# Side-chain changes in a minibinder against a 2Fe-2S ferredoxin

The site on the 2Fe-2S ferredoxin of Clostridium pasteurianum posed a problem of mixed chemistry. Its strands carried aromatic and polar side chains, and its loops exposed backbone groups, so a helical binder had to cover nonpolar surface without leaving buried polar atoms unpaired.

Target sequence: MVNPKHHIFVCTSCRLNGKQQGFCYSKNSVEIVETFMEELDSRDLSSEVMVNNTGCFGICSQGPIVVVYPEGVWYGNVTADDVEEIVESHIENGEVVKRLQI

Starting 83-residue minibinder: SSSSEEEETLRQMIEKYLNNPDEEIKHPDAALIIHFGVQIGQYELLKEFFSKLSPEIREYLREQFKDNPEVSETIDRLMRELS

Computed backbone of the complex, before any changes:
């Protein structure tokens, strides 16, 4: 698919002062990516939504971080258990998950 | 990597801010765009984006990525070429 409707970025890496720090790298970021892919596939959304890993943005204390474009919405403290809600509410229904928004 | 899809995504992210004067880019969004563009190897799109950034945001990006060699080197190149 050439032009996805949504782009989900998952922070999988955090570096501060030359050291691996923060929550994104050491806290389930792979699980979050995998869960997004599974949830999107189960809802037949995989052809419309791109999921990408990305690096540190300097807000690692609020990680794991998930960002959704084109809206430019930033979610913090995301766990794999939150993924279904993000996909159902934000991706399918256009409603930001405000409890996670940072 | 799937460069045509990723390139179009990066282009749309950049255009959100450069074509809409009411959409002020925030520091974390600029960081995401730079990192993604480096990740997918799209230097020319990043050059266009970076050329439109304020000096304040350019300095923020340099400090933000100082511990990431690949991104830091790209930012240094952008600053040299656009100075």
């Amino acid at each position: 698919m050439v032009n996805p409707k949504h782009h989900i970025f998952v922070c999988t890496s955090c570096r501060l002062n030359g050291k691996q720090q923060g929550f994104c790298y050491s806290k389930n970021s792979v699980e979050i990516v995998e869960t997004f892919m599974e949830e999107l596939d189960s809802r037949d959304l995989s052809s419309e939504v791109m999921v990408n890993n990305t690096g540190c943005f300097g807000i690692c204390s609020q990680g794991p971080i998930v960002v959704v474009y084109p809206e430019g919405v930033w979610y913090g403290n995301v766990t794999a258990d939150d993924v279904e809600e993000i996909v159902e509410s934000h991706i399918e229904n256009g409603e930001v998950v405000k409890r996670l928004q940072i | 990597s799937s460069s045509s899809e990723e390139e179009e995504t990066l282009r749309q992210m950049i255009e959100k801010y450069l074509n809409n004067p009411d959409e002020e880019i925030k520091h974390p969004d600029a960081a995401l765009i730079i990192h993604f563009g480096v990740q997918i190897g799209q230097y020319e799109l990043l050059k266009e984006f970076f050329s439109k950034l304020s000096p304040e945001i350019r300095e923020y990006l340099r400090e933000q990525f100082k511990d990431n060699p690949e991104v830091s080197e790209t930012i240094d190149r952008l600053m040299r070429e656009l100075s």

All structures and binding effects came from computation rather than measurement. Each variant was made from, and compared with, the best design so far, called the template. Residues belong to the binder unless assigned to the target.

## Helix 1 and the target's strands

The first variant had valine in place of Glu5, which lay against target Met1 and Met50, and isoleucine in place of Lys16, which touched target Tyr69 and hydrogen-bonded to the target's Pro70 backbone. Predicted binding was reduced. The binder shifted, Val5 met target Asn3 and Pro4, and Ile16 made little contact. Tyr17 and Asp29 lost their hydrogen bonds to target Tyr69, a likely part of the cost.

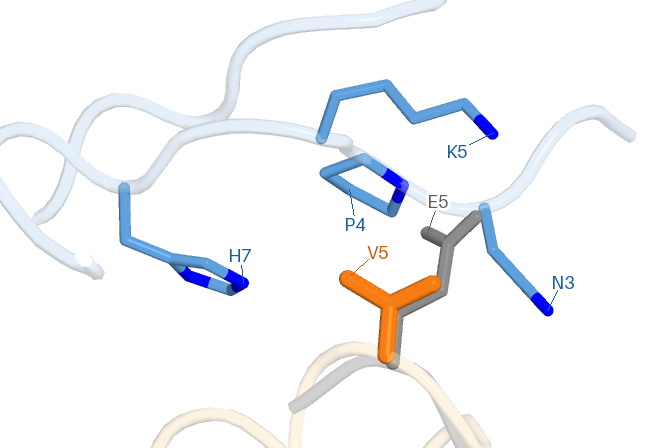
Valine in place of Glu5 near target Asn3, Pro4 and His7, with the old binder overlaid on the new pose (old side chain gray, new orange, target blue). Dashes in these pictures mark polar contacts in a single prediction; the text follows the consensus of the predictions, so the two can differ.

The next combined tryptophan in place of Met13, tyrosine in place of Phe36 and tryptophan in place of Asp67. On the target, Met13 had touched Phe9 and Tyr69, Phe36 had touched Phe9 and Asn52, and Asp67 had grazed Asn17. This variant came out far behind in the prediction. It could not be placed reliably, so crowding around target Phe9 was only a possible cause.

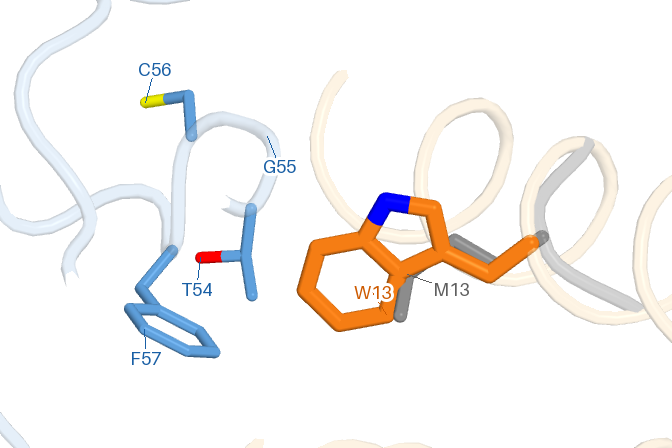
Tryptophan in place of Met13, with target Thr54 to Phe57 and the old binder overlaid on the new pose.

Tyrosine in place of Glu8 altered a residue that scarcely reached target Asn3. The variant was predicted to bind more tightly and became the template. Tyr8 rested on target Asn3 and Pro4, probably because a flat ring covered this loop better than a charged, flexible chain.

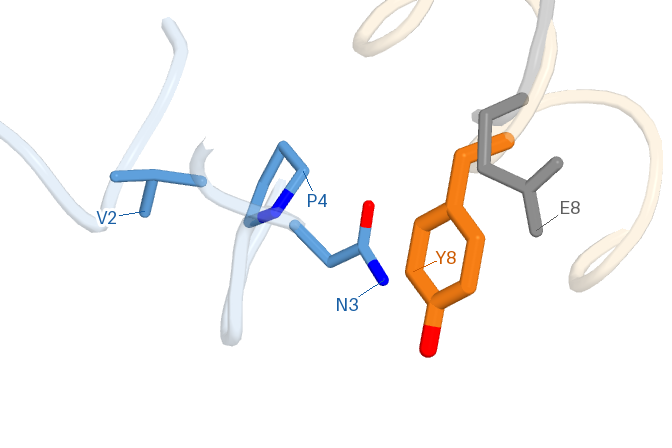
Tyrosine in place of Glu8, with target Val2, Asn3 and Pro4.

Histidine in place of that Tyr8 was paired with leucine in place of Thr9, a hydrogen-bond partner of target His7. Predicted binding was greatly reduced. His8 bonded to target Asn3 but left target Pro4, while Leu9 touched target His7 and Phe9 with no hydroxyl to offer. Either loss could have contributed.

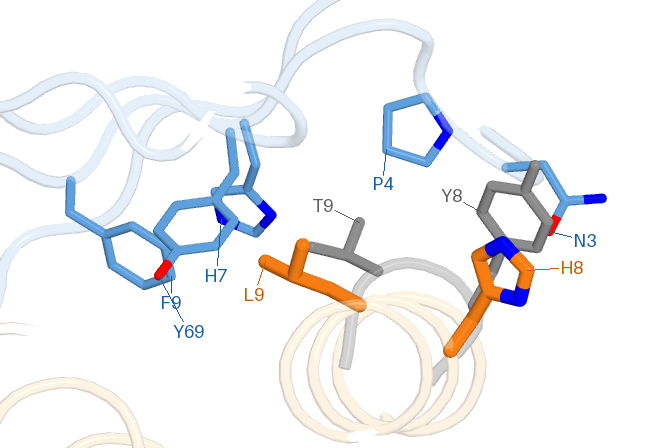
Histidine in place of Tyr8 and leucine in place of Thr9, with target Asn3, Pro4, His7 and Phe9.

## Helix 2 and the surface around target Trp74

One variant carried tyrosine in place of Asp29, isoleucine in place of Leu32 and valine in place of His35. Asp29 had hydrogen-bonded to target Tyr69 and Trp74, Leu32 had sat among the target's aromatic rings, and His35 had bonded to target Thr54. It was predicted to bind much more weakly. Tyr29 reached the backbone of target Glu71 and Gly72, but this apparently did not offset losing the aspartate's bonds and the contacts of positions 32 and 35 with target Thr54.

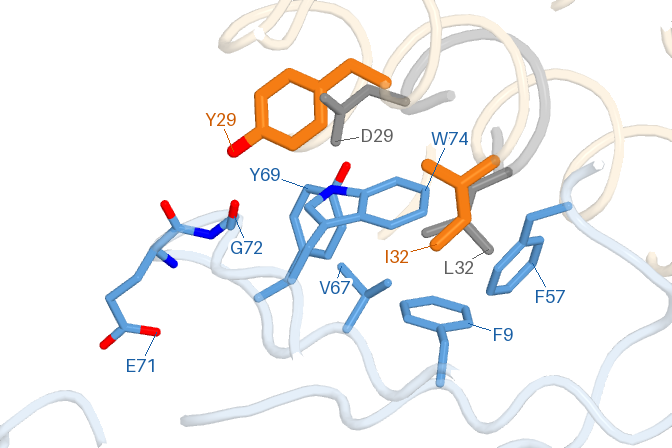
Tyrosine in place of Asp29 and isoleucine in place of Leu32, with target Phe9, Phe57, Tyr69 and Trp74.

Histidine in place of Lys16, glutamate in place of Pro28 and valine in place of Phe65 removed residues resting on target Tyr69, Trp74 and Phe57, respectively. The combination came out behind in the prediction. Glu28 stayed on target Trp74, but His16 had no stable partner and Val65 left target Phe57, suggesting a cost from lost contact.

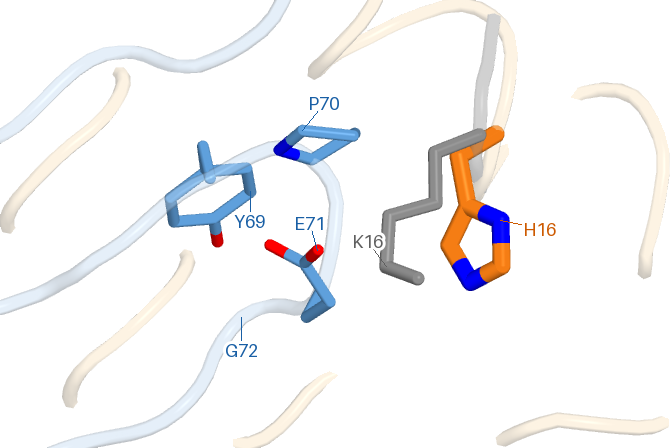
Histidine in place of Lys16, with target Tyr69 to Gly72.

Arginine in place of Pro28, against target Trp74, was then tried alone. Predicted binding was improved, and the change was carried forward. Arg28 kept that contact and hydrogen-bonded to the backbone of Ile102, the target's last residue. Its long chain and polar tip probably outweighed the contacts that Lys16 and Tyr17 lost with target Tyr69.

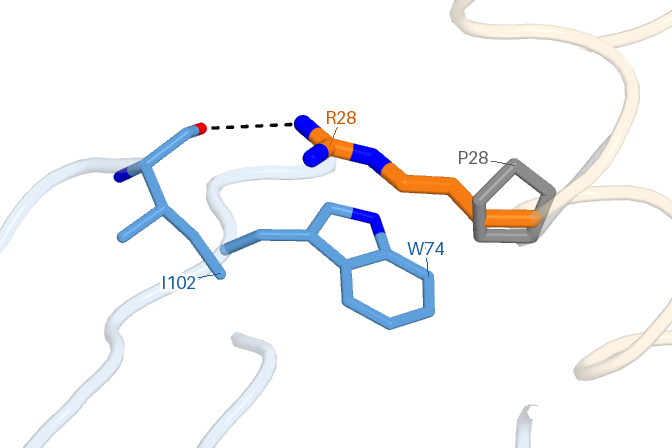
Arginine in place of Pro28, with target Trp74 and Ile102.

Proline in place of this Arg28 came with serine in place of Thr9, which touched target His7 and Phe9, and phenylalanine in place of Tyr17, now without a steady partner. The variant was predicted to bind more weakly. Ser9 kept the bond to target His7 but lost target Phe9, Pro28 made no bond to target Ile102, and Phe17 stayed free. The losses at positions 9 and 28 were both plausible causes.

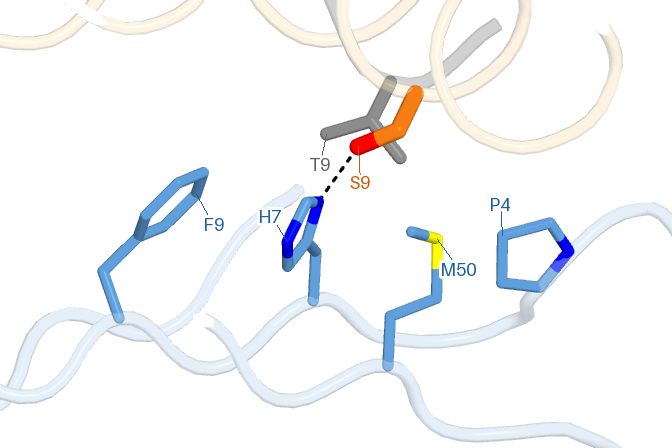
Serine in place of Thr9, with target Pro4, His7, Phe9 and Met50.

## The target loops at Glu71 and Gly55

Alanine in place of Glu5, histidine in place of Lys16 and asparagine in place of His35 followed. Glu5 had covered the target's N-terminus and Met50, Lys16 had bonded to the backbone of target Glu71, and His35 had lain on target Thr54 and Gly55. This variant came out slightly ahead in the prediction and became the template. Ala5 touched target Pro4, Asn35 bonded to target Thr54, and His16 kept the backbone bond while adding target Tyr69 and Gly72. No change could be credited alone, and His16 had found no partner in an earlier setting.

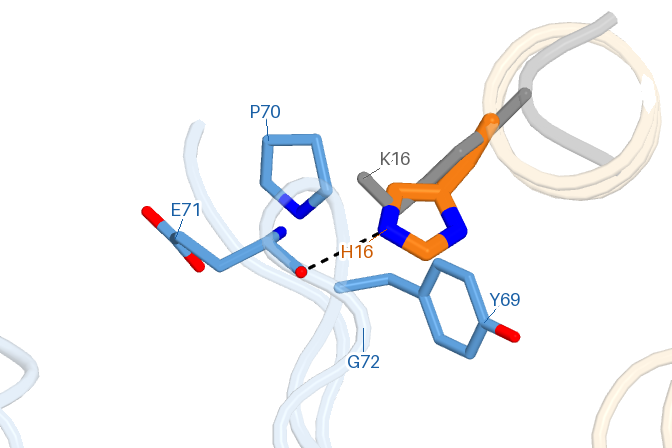
Histidine in place of Lys16, with target Tyr69 to Gly72.

Tyrosine in place of Met13, which lay on target Phe9 and Tyr69, was joined by tyrosine in place of Gln39, which brushed target Asn52 and Asn53. Predicted binding was sharply reduced. The binder moved, Tyr39 met target Asn53 and Thr54, and Tyr13 bonded to target His7 while Thr9 lost it. The ring at position 13 may have been too bulky for the original arrangement.

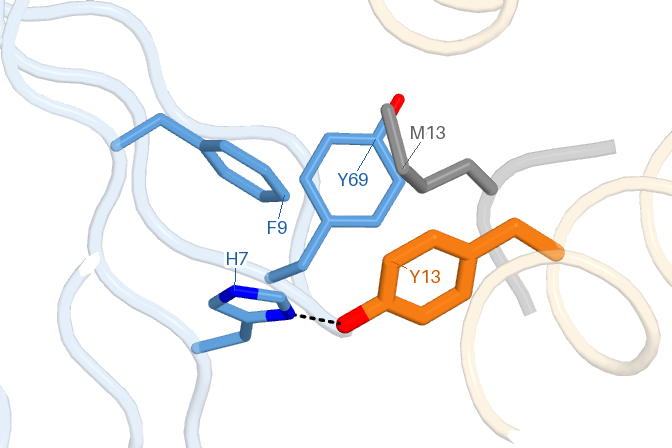
Tyrosine in place of Met13, with target His7, Phe9 and Tyr69.

The same positions next received tryptophan in place of Met13 and glutamate in place of Gln39, along with tryptophan in place of Gln64, which bonded from helix 4 to the backbone of target Phe57. The prediction put this variant far behind. Glu39 bonded to target Thr54 and Gly55, and Trp64 lay along target Cys56 to Gly58. Trp13 kept methionine's partners, but Tyr8 and His16 lost contacts, again suggesting that bulk at position 13 disturbed helix 1.

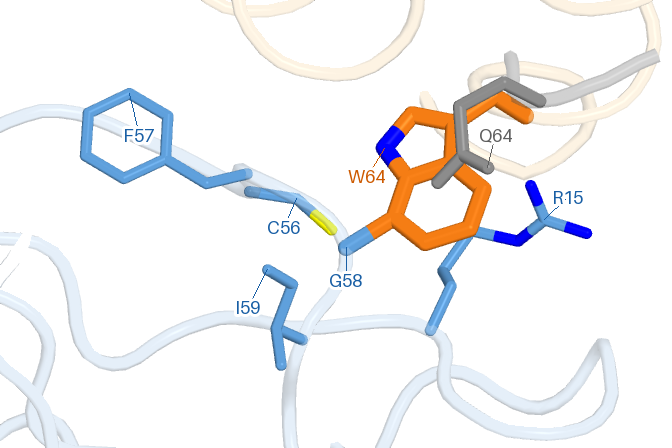
Tryptophan in place of Gln64, with target Arg15 and Cys56 to Ile59.

## The rim of the interface

Lysine in place of Glu6, which skimmed target Met50 and Asn52, was paired with glutamine in place of Glu59, which had no lasting contact. Predicted binding was slightly improved, and both changes were kept. Lys6 settled against target Met50 while Gln59 remained free. The added packing or the smaller negative charge may have helped.

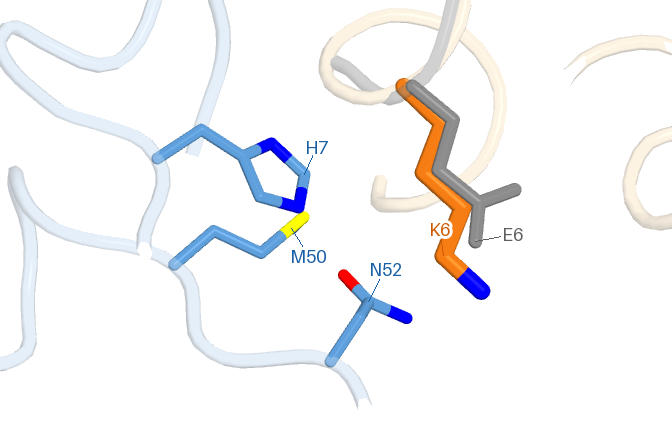
Lysine in place of Glu6, with target His7, Met50 and Asn52.

Phenylalanine in place of His27 changed a helix 2 residue with no stable target partner. It was predicted to bind more weakly. Phe27 found no partner either, and although His16 and Asp29 lost some packing, the contacts gave no direct explanation.

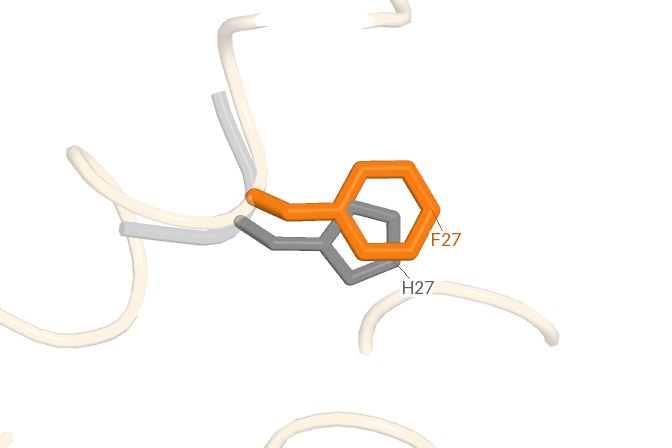
Phenylalanine in place of His27, with no target residue near enough to draw.

On helix 4, tryptophan in place of Tyr60, which grazed target Phe57, accompanied serine in place of Phe65, by then without steady contact. Predicted binding was essentially unchanged, and the template stayed. Trp60 reached target Ile59 and Ser65 met target Phe57, but Leu32 left that ring, so gains and losses may have cancelled.

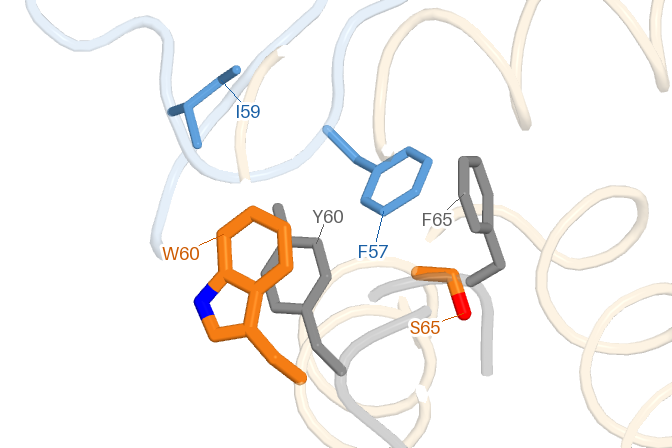
Tryptophan in place of Tyr60 and serine in place of Phe65, with target Phe57 and Ile59.

## Contacts with target His7 and Ile102

Arginine in place of Ser1, loosely near the target's N-terminus, was combined with isoleucine in place of Thr9, still bonded to target His7. The variant came out far behind in the prediction. Arg1 made little contact, while Ile9 touched target Pro4, His7, Phe9 and Met50 without a hydrogen bond. As with leucine, nonpolar packing seemed a poor substitute for the hydroxyl.

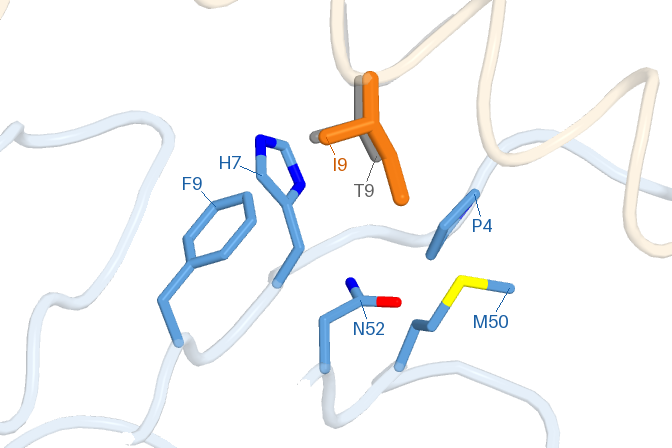
Isoleucine in place of Thr9, with target Pro4, His7, Phe9 and Met50.

Proline in place of Arg28, which spanned target Trp74 and Ile102, was also tested alone. Predicted binding was greatly reduced. Pro28 still touched target Trp74, but the bond to target Ile102 disappeared, as did that between His16 and target Glu71. Arginine therefore probably helped to seat the binder beyond its own contacts.

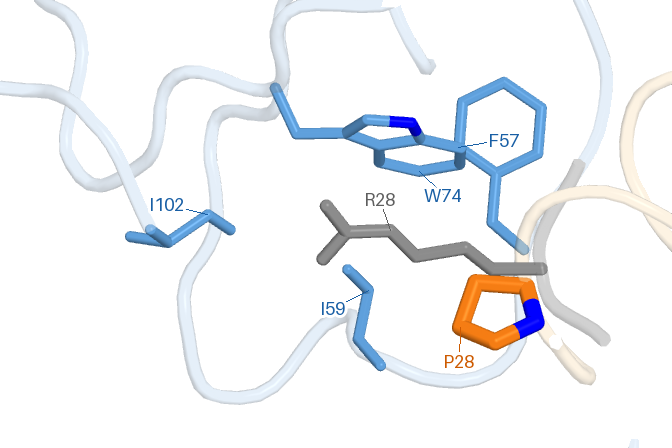
Proline in place of Arg28, with target Phe57, Ile59, Trp74 and Ile102.

## The whole interface

The best design carried Ala5, Lys6, Tyr8, His16, Arg28, Asn35 and Gln59. It came out far ahead of the starting design in the prediction, with a confidently modelled interface.

Final sequence: SSSSAKEYTLRQMIEHYLNNPDEEIKHRDAALIINFGVQIGQYELLKEFFSKLSPEIRQYLREQFKDNPEVSETIDRLMRELS

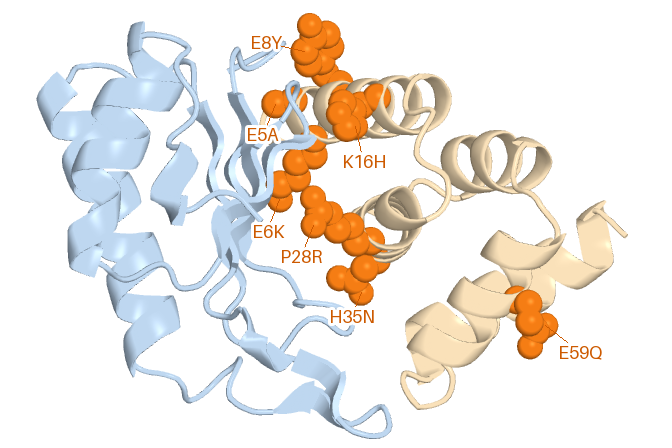
The final complex, with the target pale blue, the binder pale orange and side chains that differ from the start as orange spheres.

The predictions favored a nonpolar center, with Met13, Leu32 and Phe36 over target Phe9 and Leu32 extending to target Phe57, Val67, Tyr69 and Trp74. Hydrogen bonds surrounded it, from a small hydroxyl residue at position 9 to target His7, from Asp29 to target Tyr69 and Trp74, and from His16 to the backbone of target Glu71. Single changes gave the clearest support to tyrosine at position 8, against target Asn3 and Pro4, and to arginine at position 28, long enough to reach the backbone of target Ile102.

The predictions disfavored proline at position 28 and phenylalanine at position 27. They also argued against leucine or isoleucine at position 9, large aromatic rings at position 13, and replacing Asp29 and Leu32, although that evidence came only from combined changes.